# Substitutions in a minibinder against a MaoC-like protein

The target was a MaoC-like domain-containing protein from Streptomycetaceae: MGAVKYWEDLAQAPVRRFGPVVFDEALLDRLLDLMGEKHPVHDSDSFAHGTDRRRRIVPGGFIHSITSGWVVQHGSPAAIVGMRRMSWDFVRPLYPDTPFWFTTATDRSAPIDDRLGLIDTTRRVFDEHDRTYAIGRMSVVLLRHAAVPAAEAATPTAIPTGRAQ

The starting design was a minibinder of 88 residues: MSLGEELYDRLVKMVKEGKDAWQVAYALLEEIEEHPVKKREEILKELVEEAKRRGATPEEKFAAKAVLFASVPPKIYERLLKKLLSSS

The predicted pose of the binder on its target:
């Protein structure tokens, strides 16, 4: 885990590439169970008597969370104050046994004030054949370097008053 | 007309219709991804050259950027984006 990134660092960040991420069936089962998302569609008989090749897909919400956690573990966490907006477009189903990669890019940056800055970022999820599976777009508020407290040497501007001690 | 020029024509039309940059990117993505990555780079270089030749508006540049990001690996994306944003 690298050093924390602040608004100024991400505003200047190059496109970053991560992966391969391996999401196996056991992890999918644990996440579905944990989130309470187990239901017959992914465990149901999918025409087992004649066409049992239907495969479960990784839910889109898990793609966001897994890629976010991957950046924390294998990159540098960001000094996020909050997320203003997130959207995902899922253009191909992602199956658990498919290794995937993702990229992050800063699309826009703007200061908010002396302590905070805005970053619009995109995340592209793709496979070993460079086919796109999902595009995530996030608008996040980060701390600026100026918001990080330095040890404050508050030097009072004291004018000598001649007080008797 | 090259394929890159044709894709740029479609991009301009969609932007004028009020589509956002990502709607444009996804509309073009299926055709672009039918080609091997090396060919995609050639096609998208043509698109970028056409965007520069026609003096792409800020909205058209942002749509072109979205197309590039969605369609090619990072190193190709960075190279083409630099070309798209350069004054030369």
């Amino acid at each position: 885990m690298g050093a924390v990134k602040y608004w100024e660092d991400l505003a200047q960040a190059p496109v970053r590439r991560f992966g391969p991420v391996v999401f196996d069936e056991a992890l999918l089962d644990r996440l579905l169970d944990l989130m309470g998302e187990k239901h017959p569609v992914h465990d149901s008989d999918s025409f087992a008597h004649g066409t049992d090749r239907r495969r479960r897909i990784v839910p889109g919400g898990f793609i966001h969370s897994i890629t976010s956690g991957w950046v924390v573990q294998h990159g540098s966490p960001a000094a996020i104050v909050g997320m203003r907006r997130m959207s995902w477009d899922f253009v191909r189903p992602l199956y658990p046994d498919t290794p995937f990669w993702f990229t992050t890019a800063t699309d826009r940056s703007a200061p908010i004030d002396d302590r905070l800055g805005l970053i619009d970022t995109t995340r592209r999820v793709f496979d070993e054949h460079d086919r796109t599976y999902a595009i995530g777009r996030m608008s996040v508020v980060l701390l600026r370097h100026a918001a990080v407290p330095a040890a404050e040497a508050a030097t009072p501007t004291a004018i000598p008053t001649g007080r008797a001690q | 007309m090259s394929l890159g020029e044709e894709l740029y024509d479609r991009l301009v039309k969609m932007v004028k219709e009020g589509k956002d940059a990502w709607q444009v990117a996804y509309a073009l993505l299926e055709e672009i991804e039918e080609h091997p990555v090396k060919k995609r780079e050639e096609i998208l270089k043509e698109l970028v050259e056409e965007a520069k030749r026609r003096g792409a508006t800020p909205e058209e540049k942002f749509a072109a950027k979205a197309v590039l990001f969605a369609s090619v690996p990072p190193k190709i994306y960075e190279r083409l984006l630099k070309k798209l944003l350069s004054s030369s």

The site spanned several strands of the target and their adjoining loops. On the strands, Ala105, Thr122 and Ile135 offered packing surface among charged residues, including Arg17, Asp89, Asp107, Arg124 and Arg137. The loops contributed Val15, Arg92 and the stretch from His129 to Thr132. The binder met this surface with helices 2 to 5 and the loop preceding helix 5.

All structures and binding outcomes described here were predicted by computation, and none was measured in an assay. Each mutant was made from, and compared with, the best design up to that point, called the template.

## Helix 2 and the binder loop around the target's Asp130 and Thr132

The first mutant carried p.Glu33Gln in helix 2. The binder's Glu33 had formed a salt bridge with the target's Arg92, rested against Arg131 and hydrogen-bonded to the backbone of Thr132. Against the target, this mutant was predicted to perform far better than the starting design, and it became the template.

Gln33 hydrogen-bonded to the target's Arg92 and Thr132 side chains and to the backbone at Asp130 and Thr132. Elsewhere, a backbone hydrogen bond to target Arg124 passed from binder Ala70 to Phe69, binder Arg40 no longer lay near that arginine, and binder Val37 left target Asp130. An amide can both donate and accept hydrogen bonds, whereas a carboxylate only accepts them, so glutamine probably matched this target loop more fully.

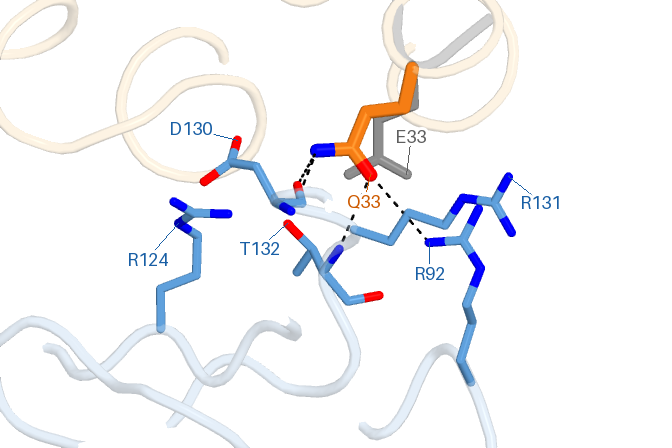
The p.Glu33Gln substitution, with the old side chain in gray, the new one in orange and target residues Arg92, Arg124, Asp130, Arg131 and Thr132 in blue. Each close-up shows one of several predicted models, with close polar atoms joined by dashes; the discussion ignores those that don't recur across predictions.

In the binder's loop, p.Val72Ile enlarged a residue whose backbone had hydrogen-bonded to the target's Arg124. The change seemed to do nothing for predicted binding, and the template kept Val72. Ile72 made the same bond, and because it came from the main chain, the extra carbon probably mattered little.

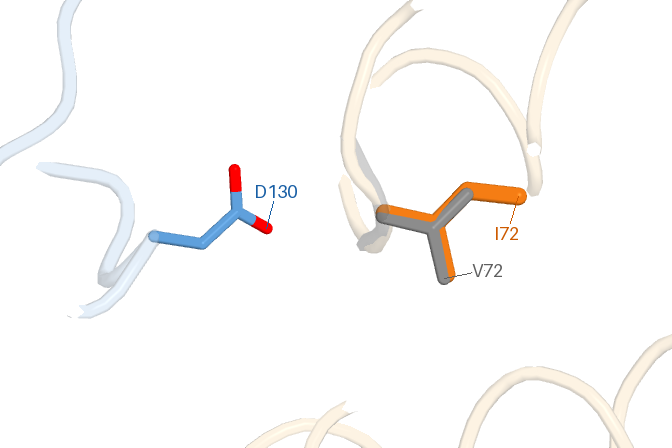
The p.Val72Ile substitution beside the target's Asp130.

Back in helix 2, p.Leu29Ile altered a side chain that had lain against the target's Thr132. Introducing it raised the binder's predicted affinity, and it was carried forward with Gln33.

Ile29 still touched Thr132. Binder Phe62 and Ala70 gained contact with target Asp107 and Ile135, respectively, while binder Tyr26 and Phe69 left Ile135, and Tyr26 lost its hydrogen bond to target Asp89. Isoleucine branches closer to the backbone than leucine and may have adjusted how the helices sat, although these mixed changes gave no clear explanation.

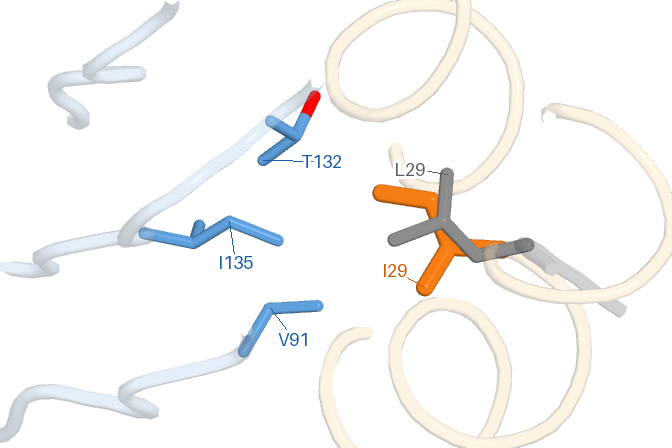
The p.Leu29Ile substitution with the target's Val91, Thr132 and Ile135.

## The target's strands at Arg137 and Arg17

The substitution p.Trp22Glu put an acid in helix 2 where tryptophan had covered the target's Thr122, Ile135 and Arg137. The mutant was computed to perform far worse than the template and was set aside.

Glu22 formed a salt bridge with target Arg137 and a hydrogen bond with Ser87, but it lost Thr122 and Ile135 and sat near the negatively charged Asp89. The new polar contacts apparently could not repay the lost packing and the added repulsion.

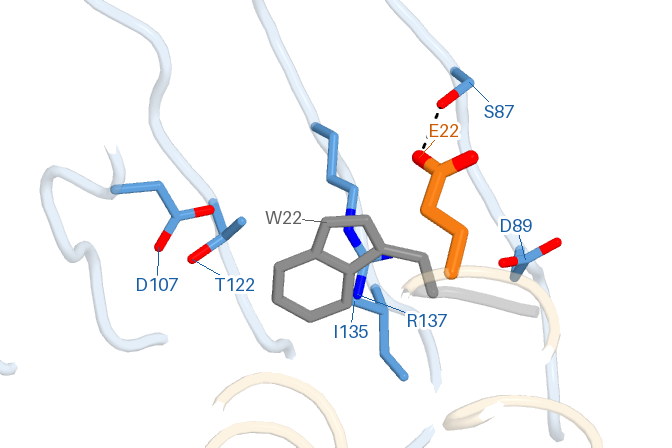
The p.Trp22Glu substitution among the target's Ser87, Asp89, Thr122, Ile135 and Arg137.

In helix 5, p.Pro74Glu replaced a proline that had rested on the target's Arg17 and Thr103. This change seemed to help modelled binding, and Glu74 joined the template.

The glutamate kept those contacts, reached target Val15 and formed a salt bridge with Arg17, although binder Phe69 lost contact with Thr103. The likely advantage was a complementary charge added without giving up the packing at position 74.

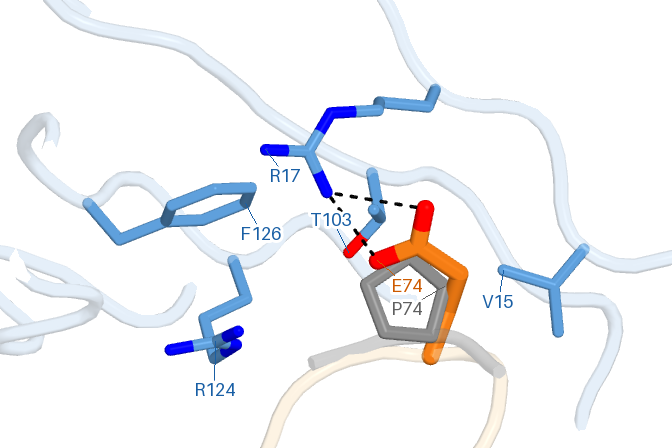
The p.Pro74Glu substitution with the target's Val15, Arg17 and Thr103.

## The binder loop and helix 1

The substitution p.Val72Ile was then made on the template containing Ile29 and Glu74, where the backbone of Val72 still bonded to the target's Arg124. Introducing it left predicted affinity about the same, so valine stayed. The backbone bond persisted, again suggesting that the target hardly distinguished these similar side chains.

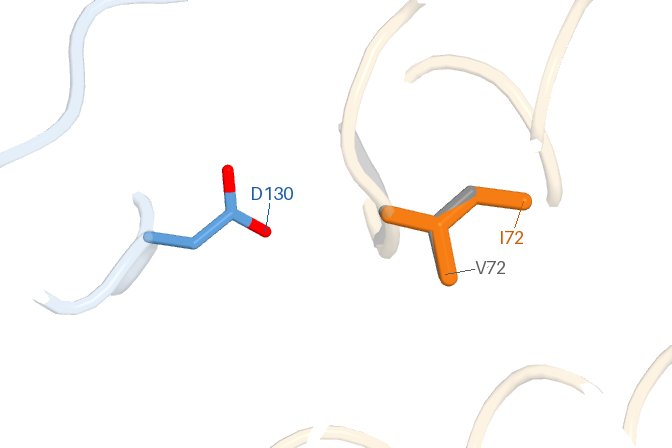
The p.Val72Ile substitution shown with the target's Asp130.

In helix 1, p.Glu6Asp shortened an acidic residue that had made no lasting contact with the target. The mutant was predicted to perform on par with the template, which retained Glu6. Asp6 also stayed out of the interface, presumably leaving binding little reason to change.

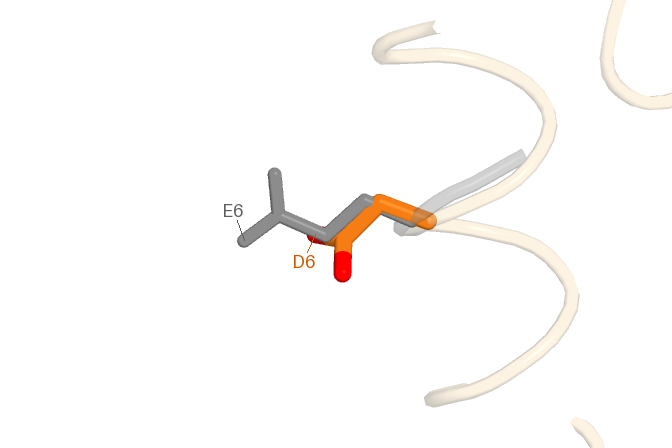
The p.Glu6Asp substitution, with no target residue near enough to be drawn.

## The target-facing sides of helices 2 and 4

With p.Ile29Asn, a polar amide replaced the hydrocarbon that had leaned on the target's Thr132. The change seemed to hurt predicted binding greatly, and Ile29 was kept.

Asn29 only grazed Thr132. Binder Tyr26 also came away from target Asp89, and binder Gln33 lost its hydrogen bonds to target Arg92 and the Asp130 backbone. Since both leucine and isoleucine had packed here, a nonpolar side chain probably helped seat helix 2 and position its other contacts.

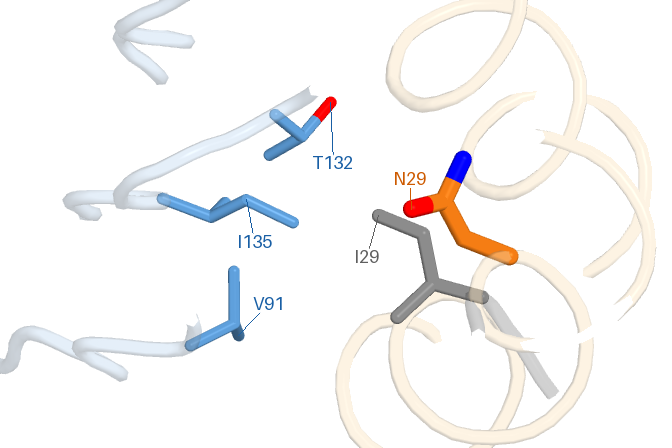
The p.Ile29Asn substitution with the target's Val91, Thr132 and Ile135.

In helix 4, p.Phe69His exchanged one ring for another. The binder's Phe69 had nestled against the target's Ala105, Thr122, Arg123 and Arg124, with its backbone hydrogen-bonded to Arg124. Introducing histidine sharply lowered computed affinity, and the template was unchanged.

Of those partners, His69 retained only Thr122, and binder Phe62 lost its contact with target Asp107. The smaller, more polar ring was probably a poor match for this patch, where even the arginines could offer nonpolar surface along their carbon chains.

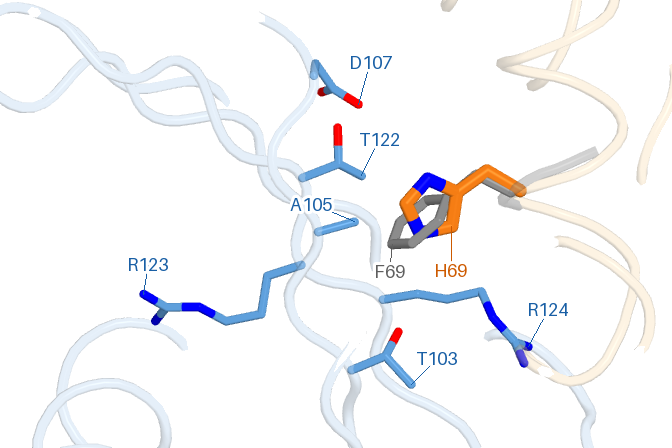
The p.Phe69His substitution among the target's Ala105, Thr122, Arg123 and Arg124.

The substitution p.Trp22Asn placed a small, neutral amide where the binder's indole ring had spanned the target's Thr122, Ile135 and Arg137. In the predictions, this mutant performed worse than the template, so Trp22 remained.

Asn22 touched and hydrogen-bonded to Arg137 but reached neither Thr122 nor Ile135, while binder Phe69 regained target Thr103. Both replacements for tryptophan had given up the same packing, which suggested that its broad surface mattered. Asparagine may have cost less than glutamate because it brought no negative charge toward target Asp89.

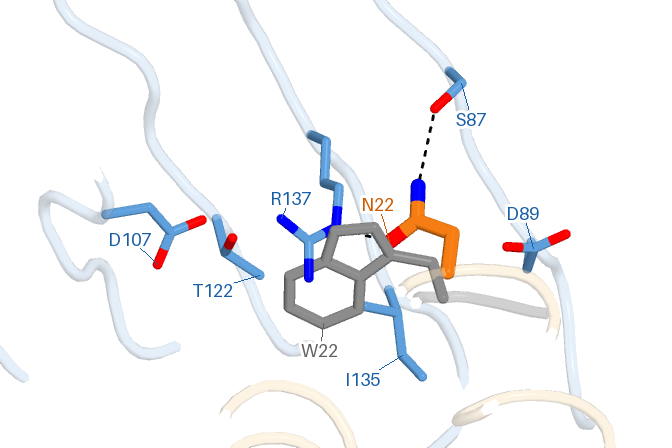
The p.Trp22Asn substitution with the target's Asp89, Thr122, Ile135 and Arg137.

## Helices 4 and 5 across the strands

The substitution p.Phe62Arg put a positive charge in helix 4, where phenylalanine had lain against the target's Asp107 and Arg108. The change seemed to help computed binding, and Arg62 entered the template.

Arg62 lost that packing and sat near the like-charged Arg108, so the contacts did not explain the gain. Arginine may have suited a partly exposed position, but this remained a guess.

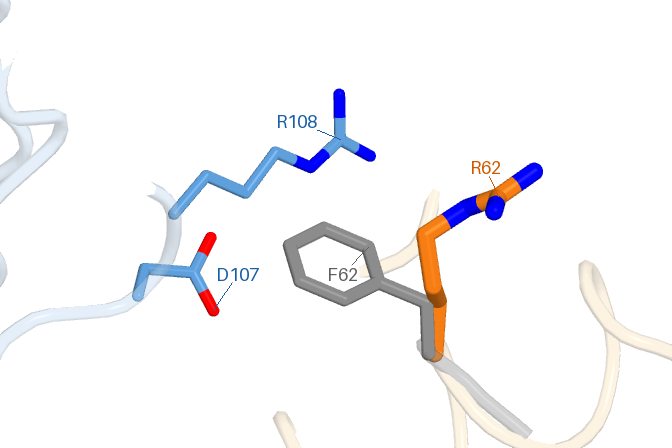
The p.Phe62Arg substitution beside the target's Asp107 and Arg108.

In helix 5, p.Glu74Gln converted to an amide the acid that had touched the target's Val15 and Thr103 and paired with Arg17. Introducing it greatly lowered predicted affinity, and Glu74 was retained.

Gln74 lay against Val15 and hydrogen-bonded to its backbone, but lost Arg17 and Thr103. Because glutamine is nearly the same size as glutamate, the comparison pointed to charge as the useful feature, consistent with glutamate's earlier advantage over proline.

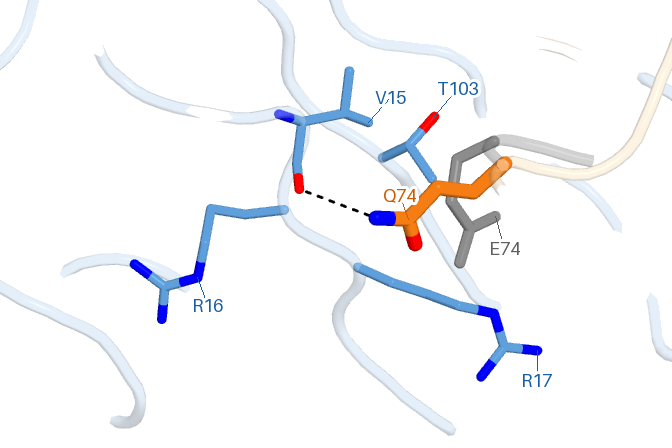
The p.Glu74Gln substitution with the target's Val15, Arg16, Arg17 and Thr103.

The substitution p.Ala70Phe added an aromatic ring in helix 4. The binder's Ala70 had touched the target's Ile135 and hydrogen-bonded through its backbone to Thr132. The mutant was predicted to perform far worse than the template and was dropped.

No reliable bound arrangement emerged, so its contacts could not be described. A residue whose backbone already reaches the target often has little room, and the ring plausibly did not fit.

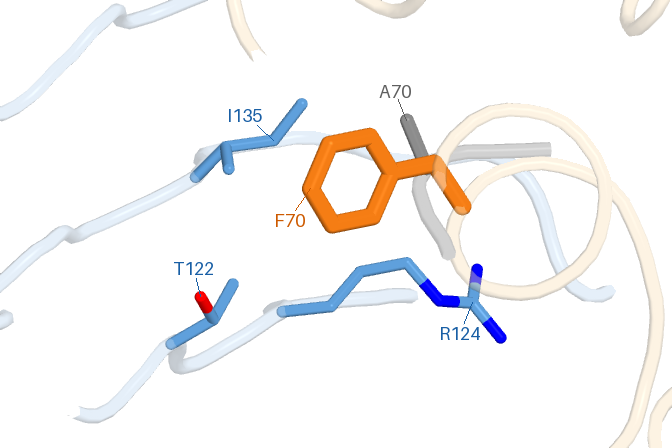
The p.Ala70Phe substitution with the target's Thr122, Arg124 and Ile135.

## Around the target's Arg92 and Arg124

The substitution p.Gln33Glu returned the starting residue to this position in helix 2. Gln33 had touched the target's Arg131 and hydrogen-bonded to Arg92, Thr132 and the backbone at Asp130 and Thr132. The change seemed to hurt modelled binding severely, and the template kept Gln33.

Glu33 formed salt bridges with target Arg92 and Arg124 and held on to Arg131 and Thr132, but lost the Asp130 backbone. Binder Tyr26 regained its hydrogen bond to target Asp89 and its contact with Ile135, which binder Ala70 lost, and binder Arg40 again approached target Arg124. Glutamine had now been favored in two backgrounds, suggesting that its ability to donate a hydrogen bond outweighed charge pairing here.

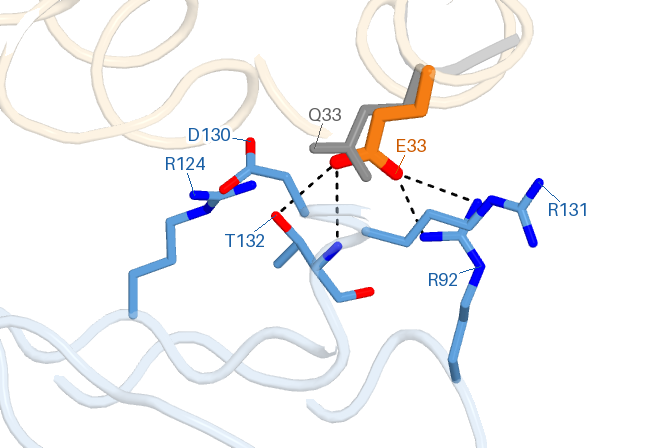
The p.Gln33Glu substitution among the target's Arg92, Arg124, Asp130, Arg131 and Thr132.

With p.Phe69Gln, a flexible amide replaced the binder ring that had contacted the target's Ala105, Thr122, Arg123 and Arg124. Introducing it lowered expected affinity, so Phe69 stayed.

Like histidine, Gln69 kept only Thr122 and lost the backbone bond to Arg124. Binder Ala70 and Tyr77 left target Ile135 and Val15, respectively. Binder Tyr26 gained contacts with target Asp89 and Ile135, and binder Arg40 bonded to the target's His129 backbone, but these apparently could not make up for the phenyl ring.

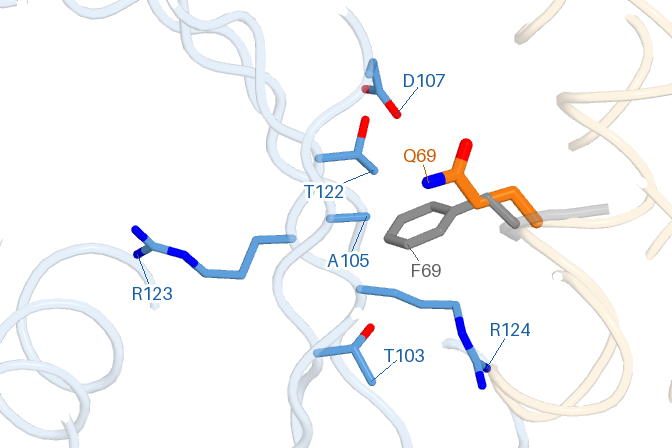
The p.Phe69Gln substitution with the target's Ala105, Thr122, Arg123 and Arg124.

## The whole interface

The best design combined p.Leu29Ile, p.Glu33Gln, p.Phe62Arg and p.Pro74Glu. It was predicted to bind far better than the starting design, with a confidently modelled interface.

Its sequence was: MSLGEELYDRLVKMVKEGKDAWQVAYALIEEIQEHPVKKREEILKELVEEAKRRGATPEEKRAAKAVLFASVPEKIYERLLKKLLSSS

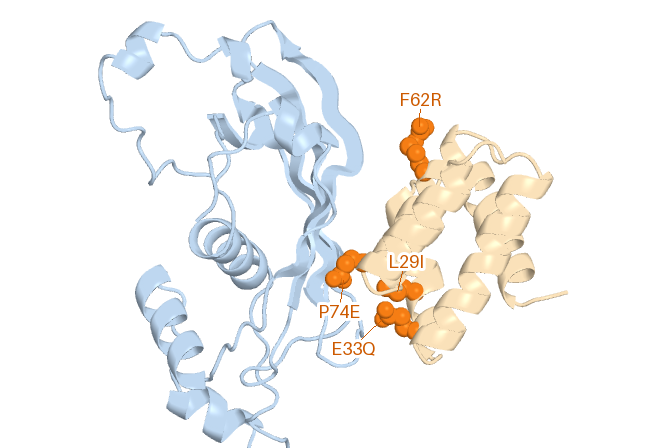
The final complex, with the target in pale blue, the binder in pale orange and the side chains that differed from the start as orange spheres.

The predictions favored a binder with large aromatic groups on the target's strands: tryptophan at position 22 over Thr122, Ile135 and Arg137, and phenylalanine at 69 against Ala105 and Thr122 to Arg124. They also favored isoleucine at 29 against target Thr132 and a small residue, alanine, at 70. Polar preferences depended on the partner, with glutamine at 33 for the target's Asp130 to Thr132 loop and glutamate at 74 for its Arg17. Arginine was preferred to phenylalanine at 62 for unclear reasons, while conservative substitutions at 6 and 72 made little difference. Binder Arg40 and Lys65 formed salt bridges with target Asp130 and Asp107, respectively, but were never varied.

The choices to avoid, according to the predictions, were smaller polar residues at binder positions 22 and 69, a polar residue at 29, bulk at 70, an acid at 33 and loss of the acid at 74.